User: I have a minibinder of 67 residues posed against the ribosome maturation factor RimM from a member of the Spirochaetota. The two sequences are below.
Target: MPSKFSTEPESLIAIGSVRTSFGVHGWVKVASHSGEWPHFYALNSVVLEDVQTGNRIPFEIEGFTMHHGGGILKFAGLDSPEKAKMLAGREILAAREFAAPLGADEWYLKDLTGLAMVTEQGGELGKIVGVIEAADDILEVRRGDGSSFMVPFRQQFVSEPDFAAQTIVLFAPWLAE
Starting binder: QLKLNKAELEELFEDLEEYENSPEFQKKDKETQEKYRKMYAKIRRAYYDGKIEFGDEESDRFRRKRQ

Structure prediction before any mutation:
């Protein structure tokens, strides 16, 4: 019988980044990747990741509040501006349940990477390996031979992602040729 | 066939050209720029080859959440 408490390692998602120290007691100013703030009030813990090295440090959250239209966070055990400044530039990772809520027909861009792009007949064309963020997001799809092609992320070109099947359908197969 | 209304097609071409002319695009490596231009050329070719059918129905863009 499968256990509901036997799960894969917790999946973390970046919800923001540390900007600068704030004050003398170890608070930091943060940026929200979604531009929203309500989900920050529910944080109990986060992981701060150095984007250059991939080093991760877990922190418990002592507090979050708004200051002049931006958020500030206080980490447990971090009580000096010197230590707070050392965290500048780190990504703030949280469990997915604490990420900004998704509305109908919204997706996190990071979740698109790894989906198999298939034809309407089910033939696999490749896997999404990246997204270029432009006025329309552009999907980069890697073929089995290591080459790649690009597809606009629009309803006319592709289906909605199917995360249960881990697929997305391309309606314009001539893009893959 | 790919179905777009005329306004959606014009917006698509404008958006693709705007990004191609952006400083952000100019910073991309040469291989990435070539793949993007090839995508754009294929869409234009499909338009001239009649593979894009005009319909009257509008569609919404996919909504994204940056996370």
């Amino acid at each position: 019988m499968p256990s509901k408490f036997s799960t894969e390692p917790e999946s973390l998602i970046a919800i923001g980044s540390v900007r600068t120290s704030f004050g003398v007691h170890g608070w930091v100013k943060v940026a929200s990747h979604s531009g929203e703030w309500p989900h920050f009030y529910a944080l109990n813990s986060v992981v701060l990741e150095d984007v250059q090295t991939g080093n991760r440090i877990p922190f418990e959250i002592e507090g979050f509040t708004m200051h002049h239209g931006g958020g500030i966070l206080k980490f447990a055990g971090l009580d000096s501006p010197e230590k707070a400044k050392m965290l500048a530039g780190r990504e703030i990772l949280a469990a997915r349940e604490f990420a900004a809520p998704l509305g109908a027909d919204e997706w996190y861009l990071k979740d698109l990477t790894g989906l198999a792009m298939v034809t309407e007949q089910g033939g696999e064309l490749g896997k999404i390996v990246g997204v270029i963020e432009a006025a329309d997001d552009i999907l980069e799809v890697r073929r089995g031979d290591g080459s790649s092609f690009m597809v606009p992320f629009r309803q006319q070109f592709v289906s909605e992602p199917d995360f249960a099947a881990q697929t997305i359908v391309l309606f314009a197969p001539w893009l893959a040729e | 066939q790919l179905k777009l209304n005329k306004a959606e097609l014009e917006e698509l071409f404008e958006d693709l050209e705007e990004y191609e002319n952006s400083p952000e695009f100019q910073k991309k490596d040469k291989e990435t720029q070539e793949k993007y231009r090839k995508m754009y050329a294929k869409i234009r070719r499909a338009y001239y080859d009649g593979k894009i059918e005009f319909g009257d129905e509008e569609s919404d863009r996919f909504r994204r959440k940056r996370q």
How does the starting design sit?

Advisor: It touches the target along three stretches. Near the binder's start, L2 packs on the target's Q156, F157 and W174, and helix 1 follows, with L12 on R154 and F157 and Y19 on I132 and A134. On helix 3, Y36 and M39 cover the target's I138 and M150, while I43 and A46 reach W174. The binder's tail, residues 59 to 67, runs beside the target's 105–109 strand: F62 packs among W107, F153 and V158, R61 pairs with D136, and K65 pairs with E36 and E106. Everything here, structures and binding outcomes alike, is computed; nothing has been measured.

User: The starting design is the baseline, then. Round one pairs L2I, in the first strand, with Q67R, at the tail's end. Do these edits improve affinity for the target?

Advisor: No, predicted affinity is steady, so the baseline stays. I2 still packs on the target's F157 and W174, giving up Q156 for F171 and A172. Q67 packs on I13, I15 and Y108; R67 leaves them for a salt bridge with E133. The likely reading is that one greasy side chain replaces another at 2, while 67 trades packing for a charge pair.

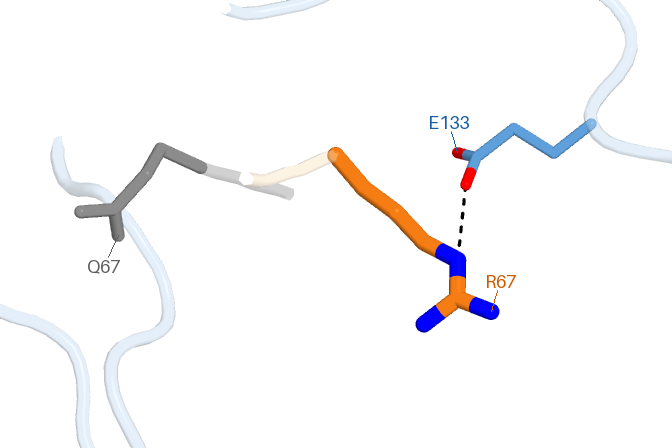
Q67R beside the target's E133, with the old binder laid onto the new pose: old side chain gray, new one orange, target residues blue. The close-ups each come from a single predicted structure, whose polar contacts are dashed; the text goes by what most predictions agree on, which may be fewer bonds.

User: Round two takes K3M, in the first strand, and K35E, on helix 3. If the baseline acquires both, which way does binding move?

Advisor: Probably nowhere; it is predicted to stay flat, and the baseline is unchanged. Residue 3 only grazes the target's Q156 either way. K35 has a salt bridge with the target's E140 and an H-bond to S148, and E35 loses both, keeping only its packing on M150. Losing a charge pair would usually cost something, so the contacts don't explain the flat result.

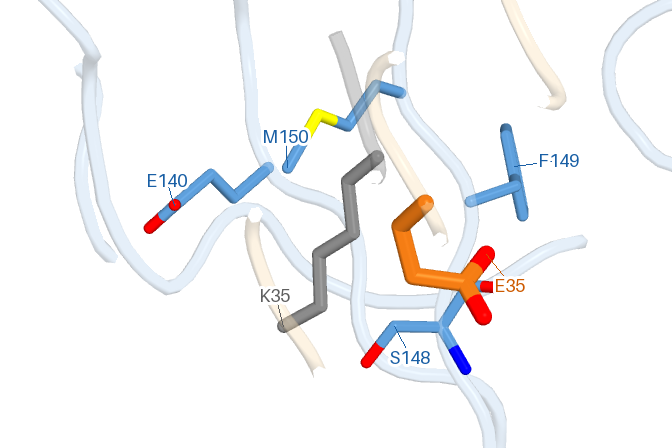
K35E beside the target's E140, S148, F149 and M150.

User: Round three is G55T and F62Y, both in loops. Is the binder worse with them than the baseline is?

Advisor: No, it is predicted to bind better, and this version becomes the baseline. Residue 55 has no steady contact with the target before or after. F62 already packs on W107, F153, R154, Q155, V158 and E160; Y62 keeps all of these, adds D105 and S159, and forms a backbone-backbone H-bond with F153. Tyrosine probably suits this site because it stays aromatic while adding a polar group near polar neighbors. The edits come together, though, so the gain can't be pinned on Y62 alone.

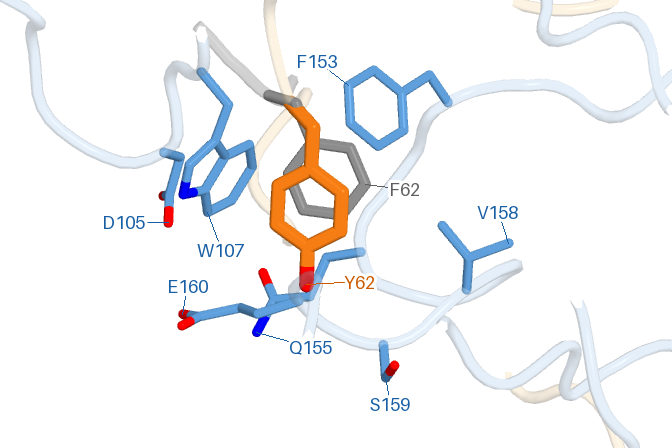
F62Y among the target's D105, W107, F153, Q155, V158, S159 and E160.

User: Round four puts K42Q on helix 3 and Y62N in the loop. Would binding get stronger?

Advisor: No, it is predicted to weaken instead, so the baseline holds. Q42 still packs on the target's W174 and L175, and its side chain still H-bonds to backbone there, at W174 and E177 rather than L175 and E177. N62 loses every steady contact Y62 has. A small polar side chain probably can't fill the space an aromatic ring occupies, though K42Q may share the blame.

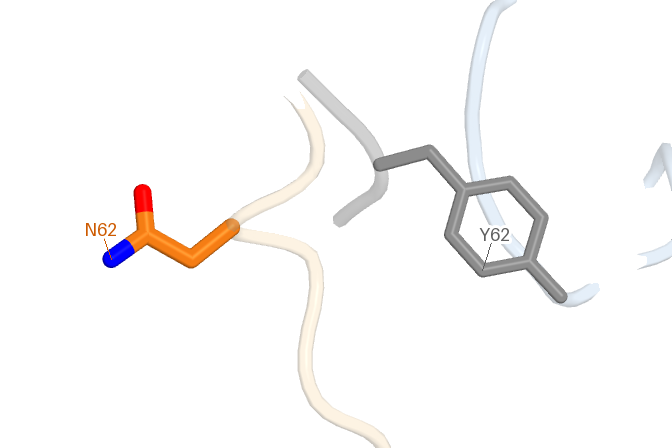
Y62N, with the old binder laid onto the new pose; no target residue is close enough to be drawn.

User: Round five is L12Y, on helix 1, with R63L, in the tail strand. Does this pair hurt binding?

Advisor: Yes, it is predicted to hurt, and the baseline stays. Y12 keeps R154 and gains D136 and P152, but leaves the target's F157. R63 packs on E106 and shares backbone-backbone H-bonds with D105 and W107; L63 loses all of that and only skims D105 and W107. Leucine also gives up a positive charge in an acidic neighborhood, which is a plausible cost. The two edits aren't separated.

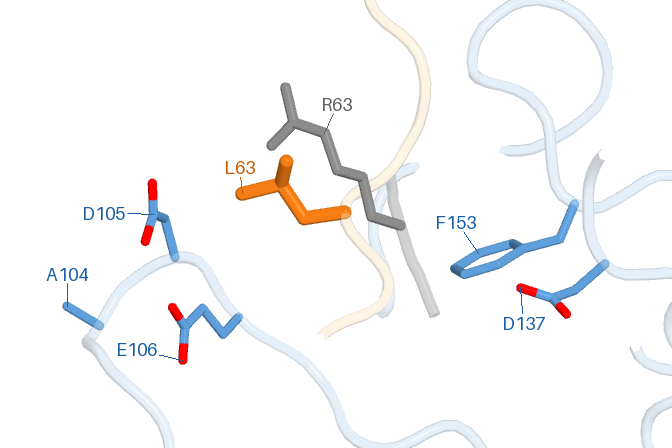
R63L beside the target's A104, D105, E106, D137 and F153.

User: Round six is I43M, on helix 3, and Y62M, in the loop. Do they improve affinity?

Advisor: No, predicted affinity drops, and the baseline is kept. M43 packs on the same target residues as I43: P152, F157 and W174. M62 holds on to W107, F153, R154, Q155 and V158, but loses D105, S159, E160 and the backbone-backbone H-bond with F153. Methionine is greasy but neither aromatic nor able to H-bond through a hydroxyl, which may be why it falls short at 62. I43M can't be cleared, however.

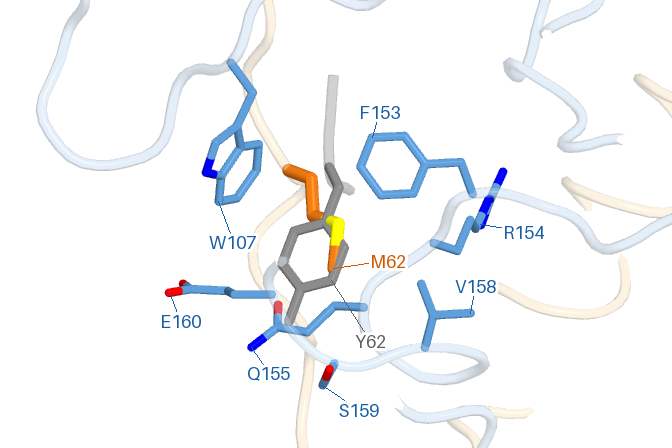
Y62M among the target's W107, F153, R154, Q155, V158, S159 and E160.

User: In round seven the baseline acquires K3M again, now with E8M on helix 1. Which direction would binding move?

Advisor: Downward, most likely, so the baseline stands. Neither position shows much change: residue 3 still just grazes the target's Q156, and residue 8 lies at the fringe of R154 and Q156 before and after. Elsewhere, L4 loses its packing on F157, while E11 gains a salt bridge with R154. These mixed shifts don't explain the predicted loss.

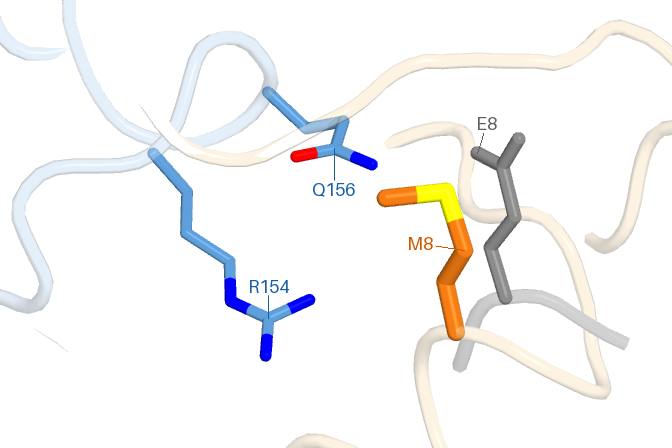
E8M beside the target's R154 and Q156.

User: Round eight has L2S in the first strand and E8L on helix 1. Is this a worse binder than the baseline?

Advisor: Yes, it is predicted to bind far worse, and the baseline remains. L2 packs on the target's F157, A172 and W174. S2 drops all three, with only faint contact to Q156 and F171. L8 gains an H-bond from its own backbone to R154. A short polar side chain is a poor match for a greasy patch, which probably accounts for part of the loss, though E8L is in the mix.

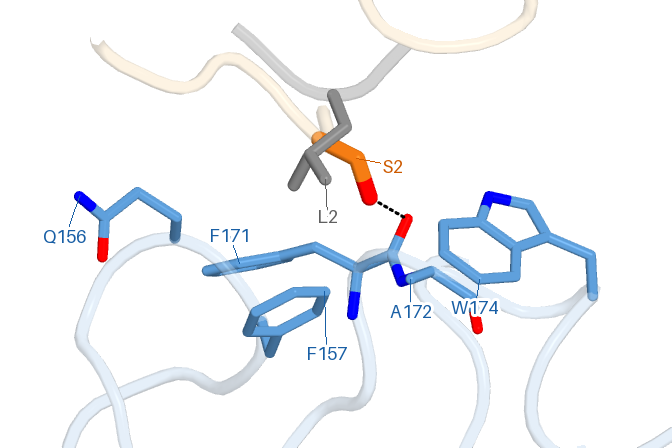
L2S beside the target's Q156, F157, F171, A172 and W174.

User: Round nine carries L12F on helix 1 and K35R on helix 3. Would binding get stronger?

Advisor: No, it is predicted to stay about the same, so the baseline doesn't move. F12 keeps L12's packing on the target's R154 and F157 and adds D136 and P152. R35 retains the salt bridge with E140 and the packing on S148 and M150. Both swaps preserve the character of the side chain, greasy at 12 and positive at 35, which fits a flat result.

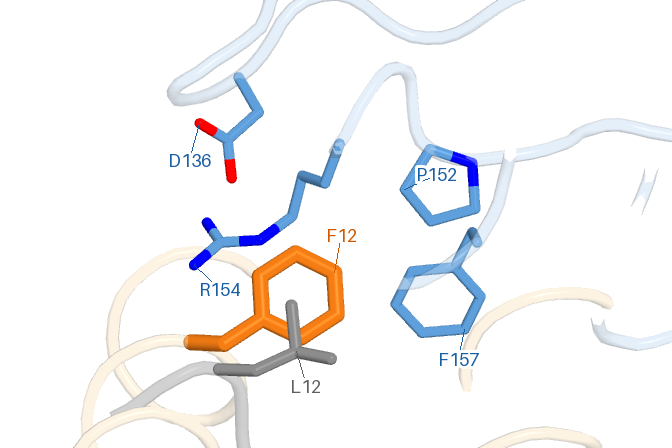
L12F beside the target's D136, P152, R154 and F157.

User: Round ten is E8Q, on helix 1, and D60K, in the loop before the tail strand. Does it hurt binding?

Advisor: No, it is predicted to help, and this version becomes the new baseline. Q8 barely meets R154, much as E8 did. D60 sits close to the target's D105, negative against negative; K60 turns that into a salt bridge, packs on D105 and Q155, and keeps its backbone H-bonds with Q155. Replacing repulsion with attraction is the likely reason, though E8Q isn't tested separately.

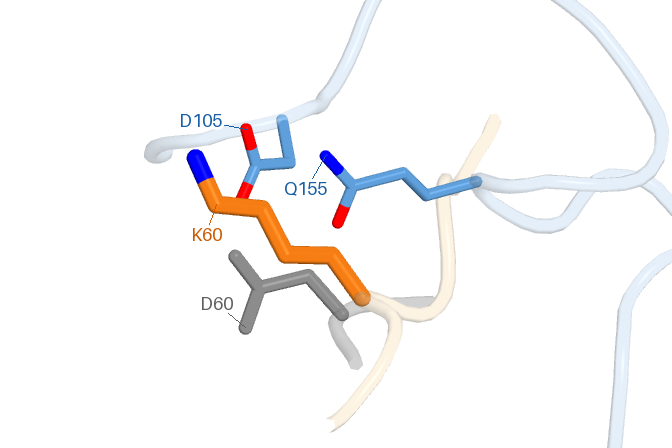
D60K beside the target's D105 and Q155.

User: Round eleven combines D15N, on helix 1, with Q67R at the tail's end. Do they improve affinity?

Advisor: No, predicted affinity drops, and the baseline stays. N15 keeps its packing on the target's A135 and gains an H-bond to D136. In this baseline Q67 is better engaged than at the start: it packs on I15, S34, A100 and Y108, its side chain H-bonds to A100's backbone, and its backbone pairs with L109 and K110. R67 gives these up for A14 and a salt bridge with E91. That lost network may outweigh the new charge pair, but D15N is a possible contributor.

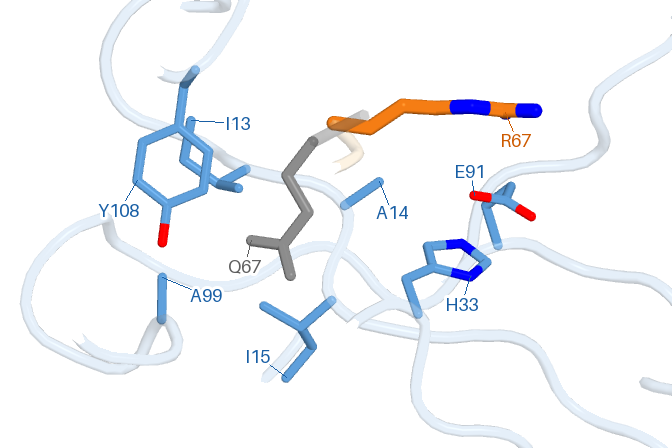
Q67R beside the target's I13, A14, I15, H33, E91, A99 and Y108.

User: Round twelve adds K3P in the first strand and Y36D on helix 3. Which way would binding move?

Advisor: Downward, most likely, and by a large margin; the baseline is kept. P3 loses even K3's faint touch on Q156. Y36 packs on the target's M150, while D36 only brushes I138 and M150. A short, charged side chain is a poor partner for those greasy residues, a probable factor. K3P may also matter, since L2 next door loses W174.

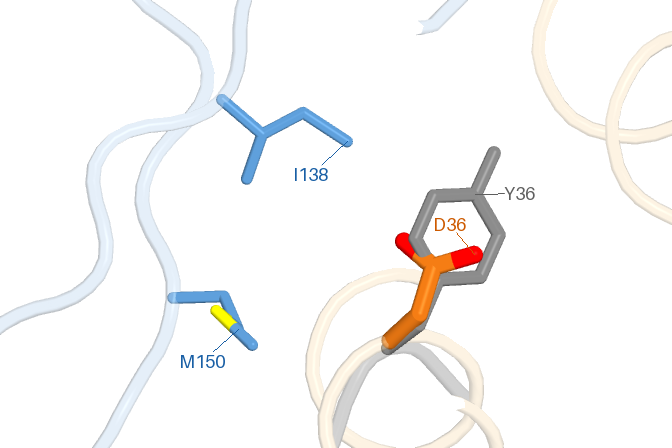
Y36D beside the target's I138 and M150.

User: Round thirteen is M39F, on helix 3, with Y62K in the loop. Is the result a worse binder than the baseline?

Advisor: Yes, it is predicted to bind far worse, so the baseline holds. F39 keeps all of M39's packing, on I138, M150, V151 and P152, and adds the target's L175. K62 loses Y62's packing and its backbone-backbone H-bond with F153, leaving a faint touch on D105. Swapping an aromatic ring for a flexible charged chain is the likelier problem, though the round doesn't isolate it.

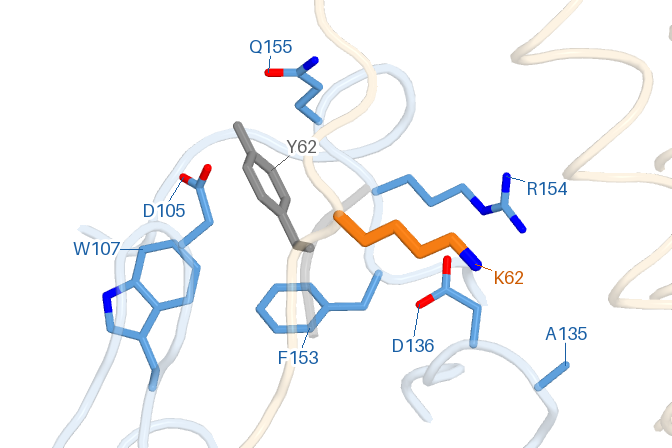
Y62K among the target's D105, W107, A135, D136, F153, R154 and Q155.

User: Round fourteen is K3D in the first strand and R61N in the loop. Would binding get stronger?

Advisor: No, it is predicted to weaken instead, and the baseline stays. D3 has no steady contact. R61 packs on the target's D136 and forms a salt bridge with it, despite having R154, another positive charge, close by. N61 loses D136 and H-bonds to R154 instead. The missing charge pair is a reasonable suspect, but L2 and L4 also lose packing, and K3D may be involved.

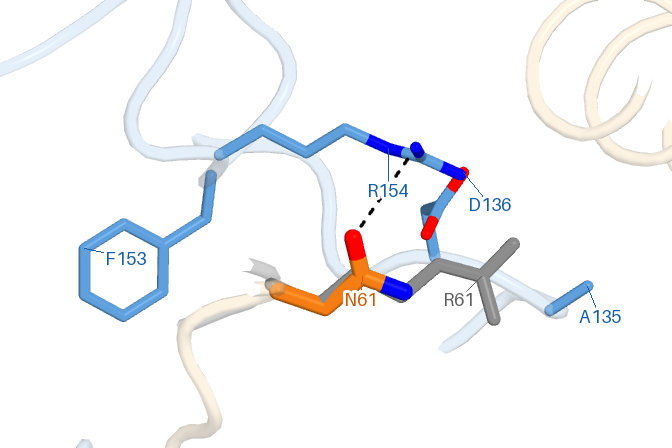
R61N beside the target's A135, D136, F153 and R154.

User: Round fifteen brings R63F, in the tail strand, and Q67R again. Does this pair hurt binding?

Advisor: Yes, it is predicted to hurt badly, so the baseline remains. R63 has a salt bridge with the target's D137, side-chain H-bonds to the backbone of A134 and A135, and backbone pairing with D105 and W107. F63 gives all that up to pack on W107, F153, V158 and E160. R67 again loses Q67's network, this time for a salt bridge with E133. The new greasy packing probably doesn't repay the lost polar contacts, but the edits share the result.

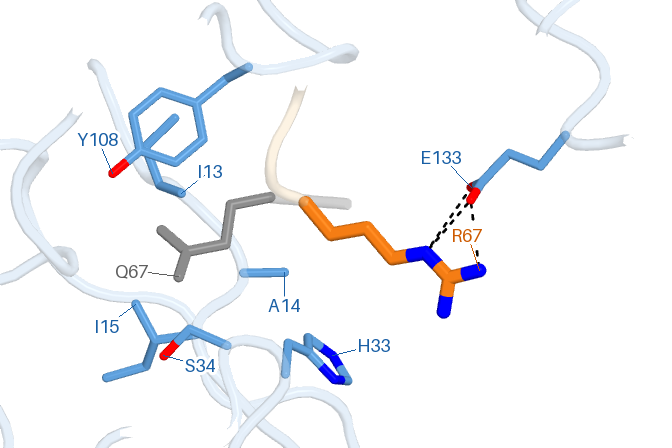
Q67R beside the target's I13, A14, I15, H33, S34, Y108 and E133.

User: Round sixteen swaps two loop neighbors, K60R and R61K. Do they improve affinity?

Advisor: No, predicted affinity is steady, and the baseline is unchanged. R60 keeps the salt bridge with the target's D105 and adds one with E160, plus a side-chain H-bond to Q155. K61 keeps its salt bridge with D136. Both positions remain positive, which is probably what matters most here.

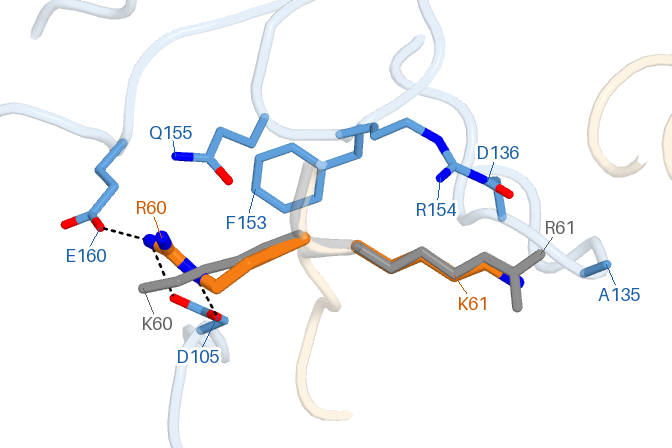
K60R and R61K beside the target's D105, A135, D136, F153, R154, Q155 and E160.

User: Which design is the best overall, then?

Advisor: The baseline from round ten, which carries G55T, F62Y, E8Q and D60K. It is predicted to bind far better than the starting design.
Final binder: QLKLNKAQLEELFEDLEEYENSPEFQKKDKETQEKYRKMYAKIRRAYYDGKIEFTDEESKRYRRKRQ

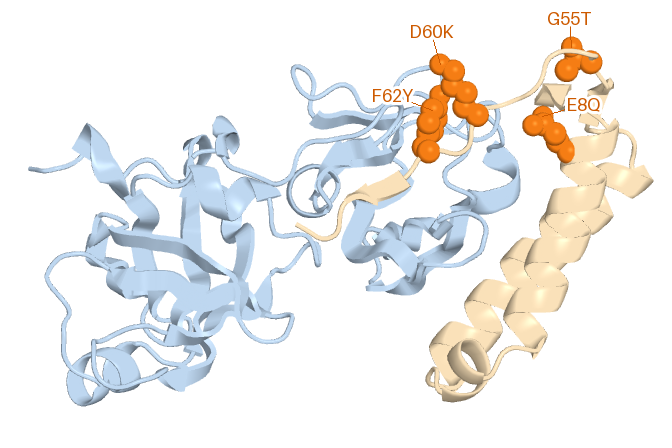
The whole final complex, target pale blue and binder pale orange, with the side chains that differ from the start as orange spheres.

User: What does this target want from a binder?

Advisor: The predictions favor a greasy anchor at each end of the contact and a positively charged tail between acidic target residues. Most edits come in pairs, so these are leanings rather than proofs.

Position 62 gives the most consistent signal. Tyrosine arrives in a round that improves, while asparagine, methionine and lysine all appear in rounds that lose. An aromatic side chain with a polar group looks best among the target's W107, F153 and V158.

Position 2 favors a greasy side chain against F157 and W174: isoleucine is tolerated, and serine belongs to a large loss. Position 12 accepts leucine or phenylalanine, while tyrosine sits in a losing pair. At 36, tyrosine covers M150, and aspartate there is part of another large loss.

Positions 60 and 61 favor positive charge, facing D105 and D136; lysine and arginine look interchangeable. Arginine at 63 is worth keeping, since both greasy replacements fall in losing rounds. Glutamine at 67 seems best left alone once its H-bond network has formed, although arginine is tolerated in the starting design.

Some positions are less clear. Charge at 35 isn't decisive, as even glutamate leaves the prediction flat. At 8, glutamine appears in a gain and methionine and leucine in losses, but the contacts don't say why.

What to avoid, then, is a small polar or charged side chain where the target is greasy, a negative charge beside D105, and trading the tail's polar contacts for greasy packing.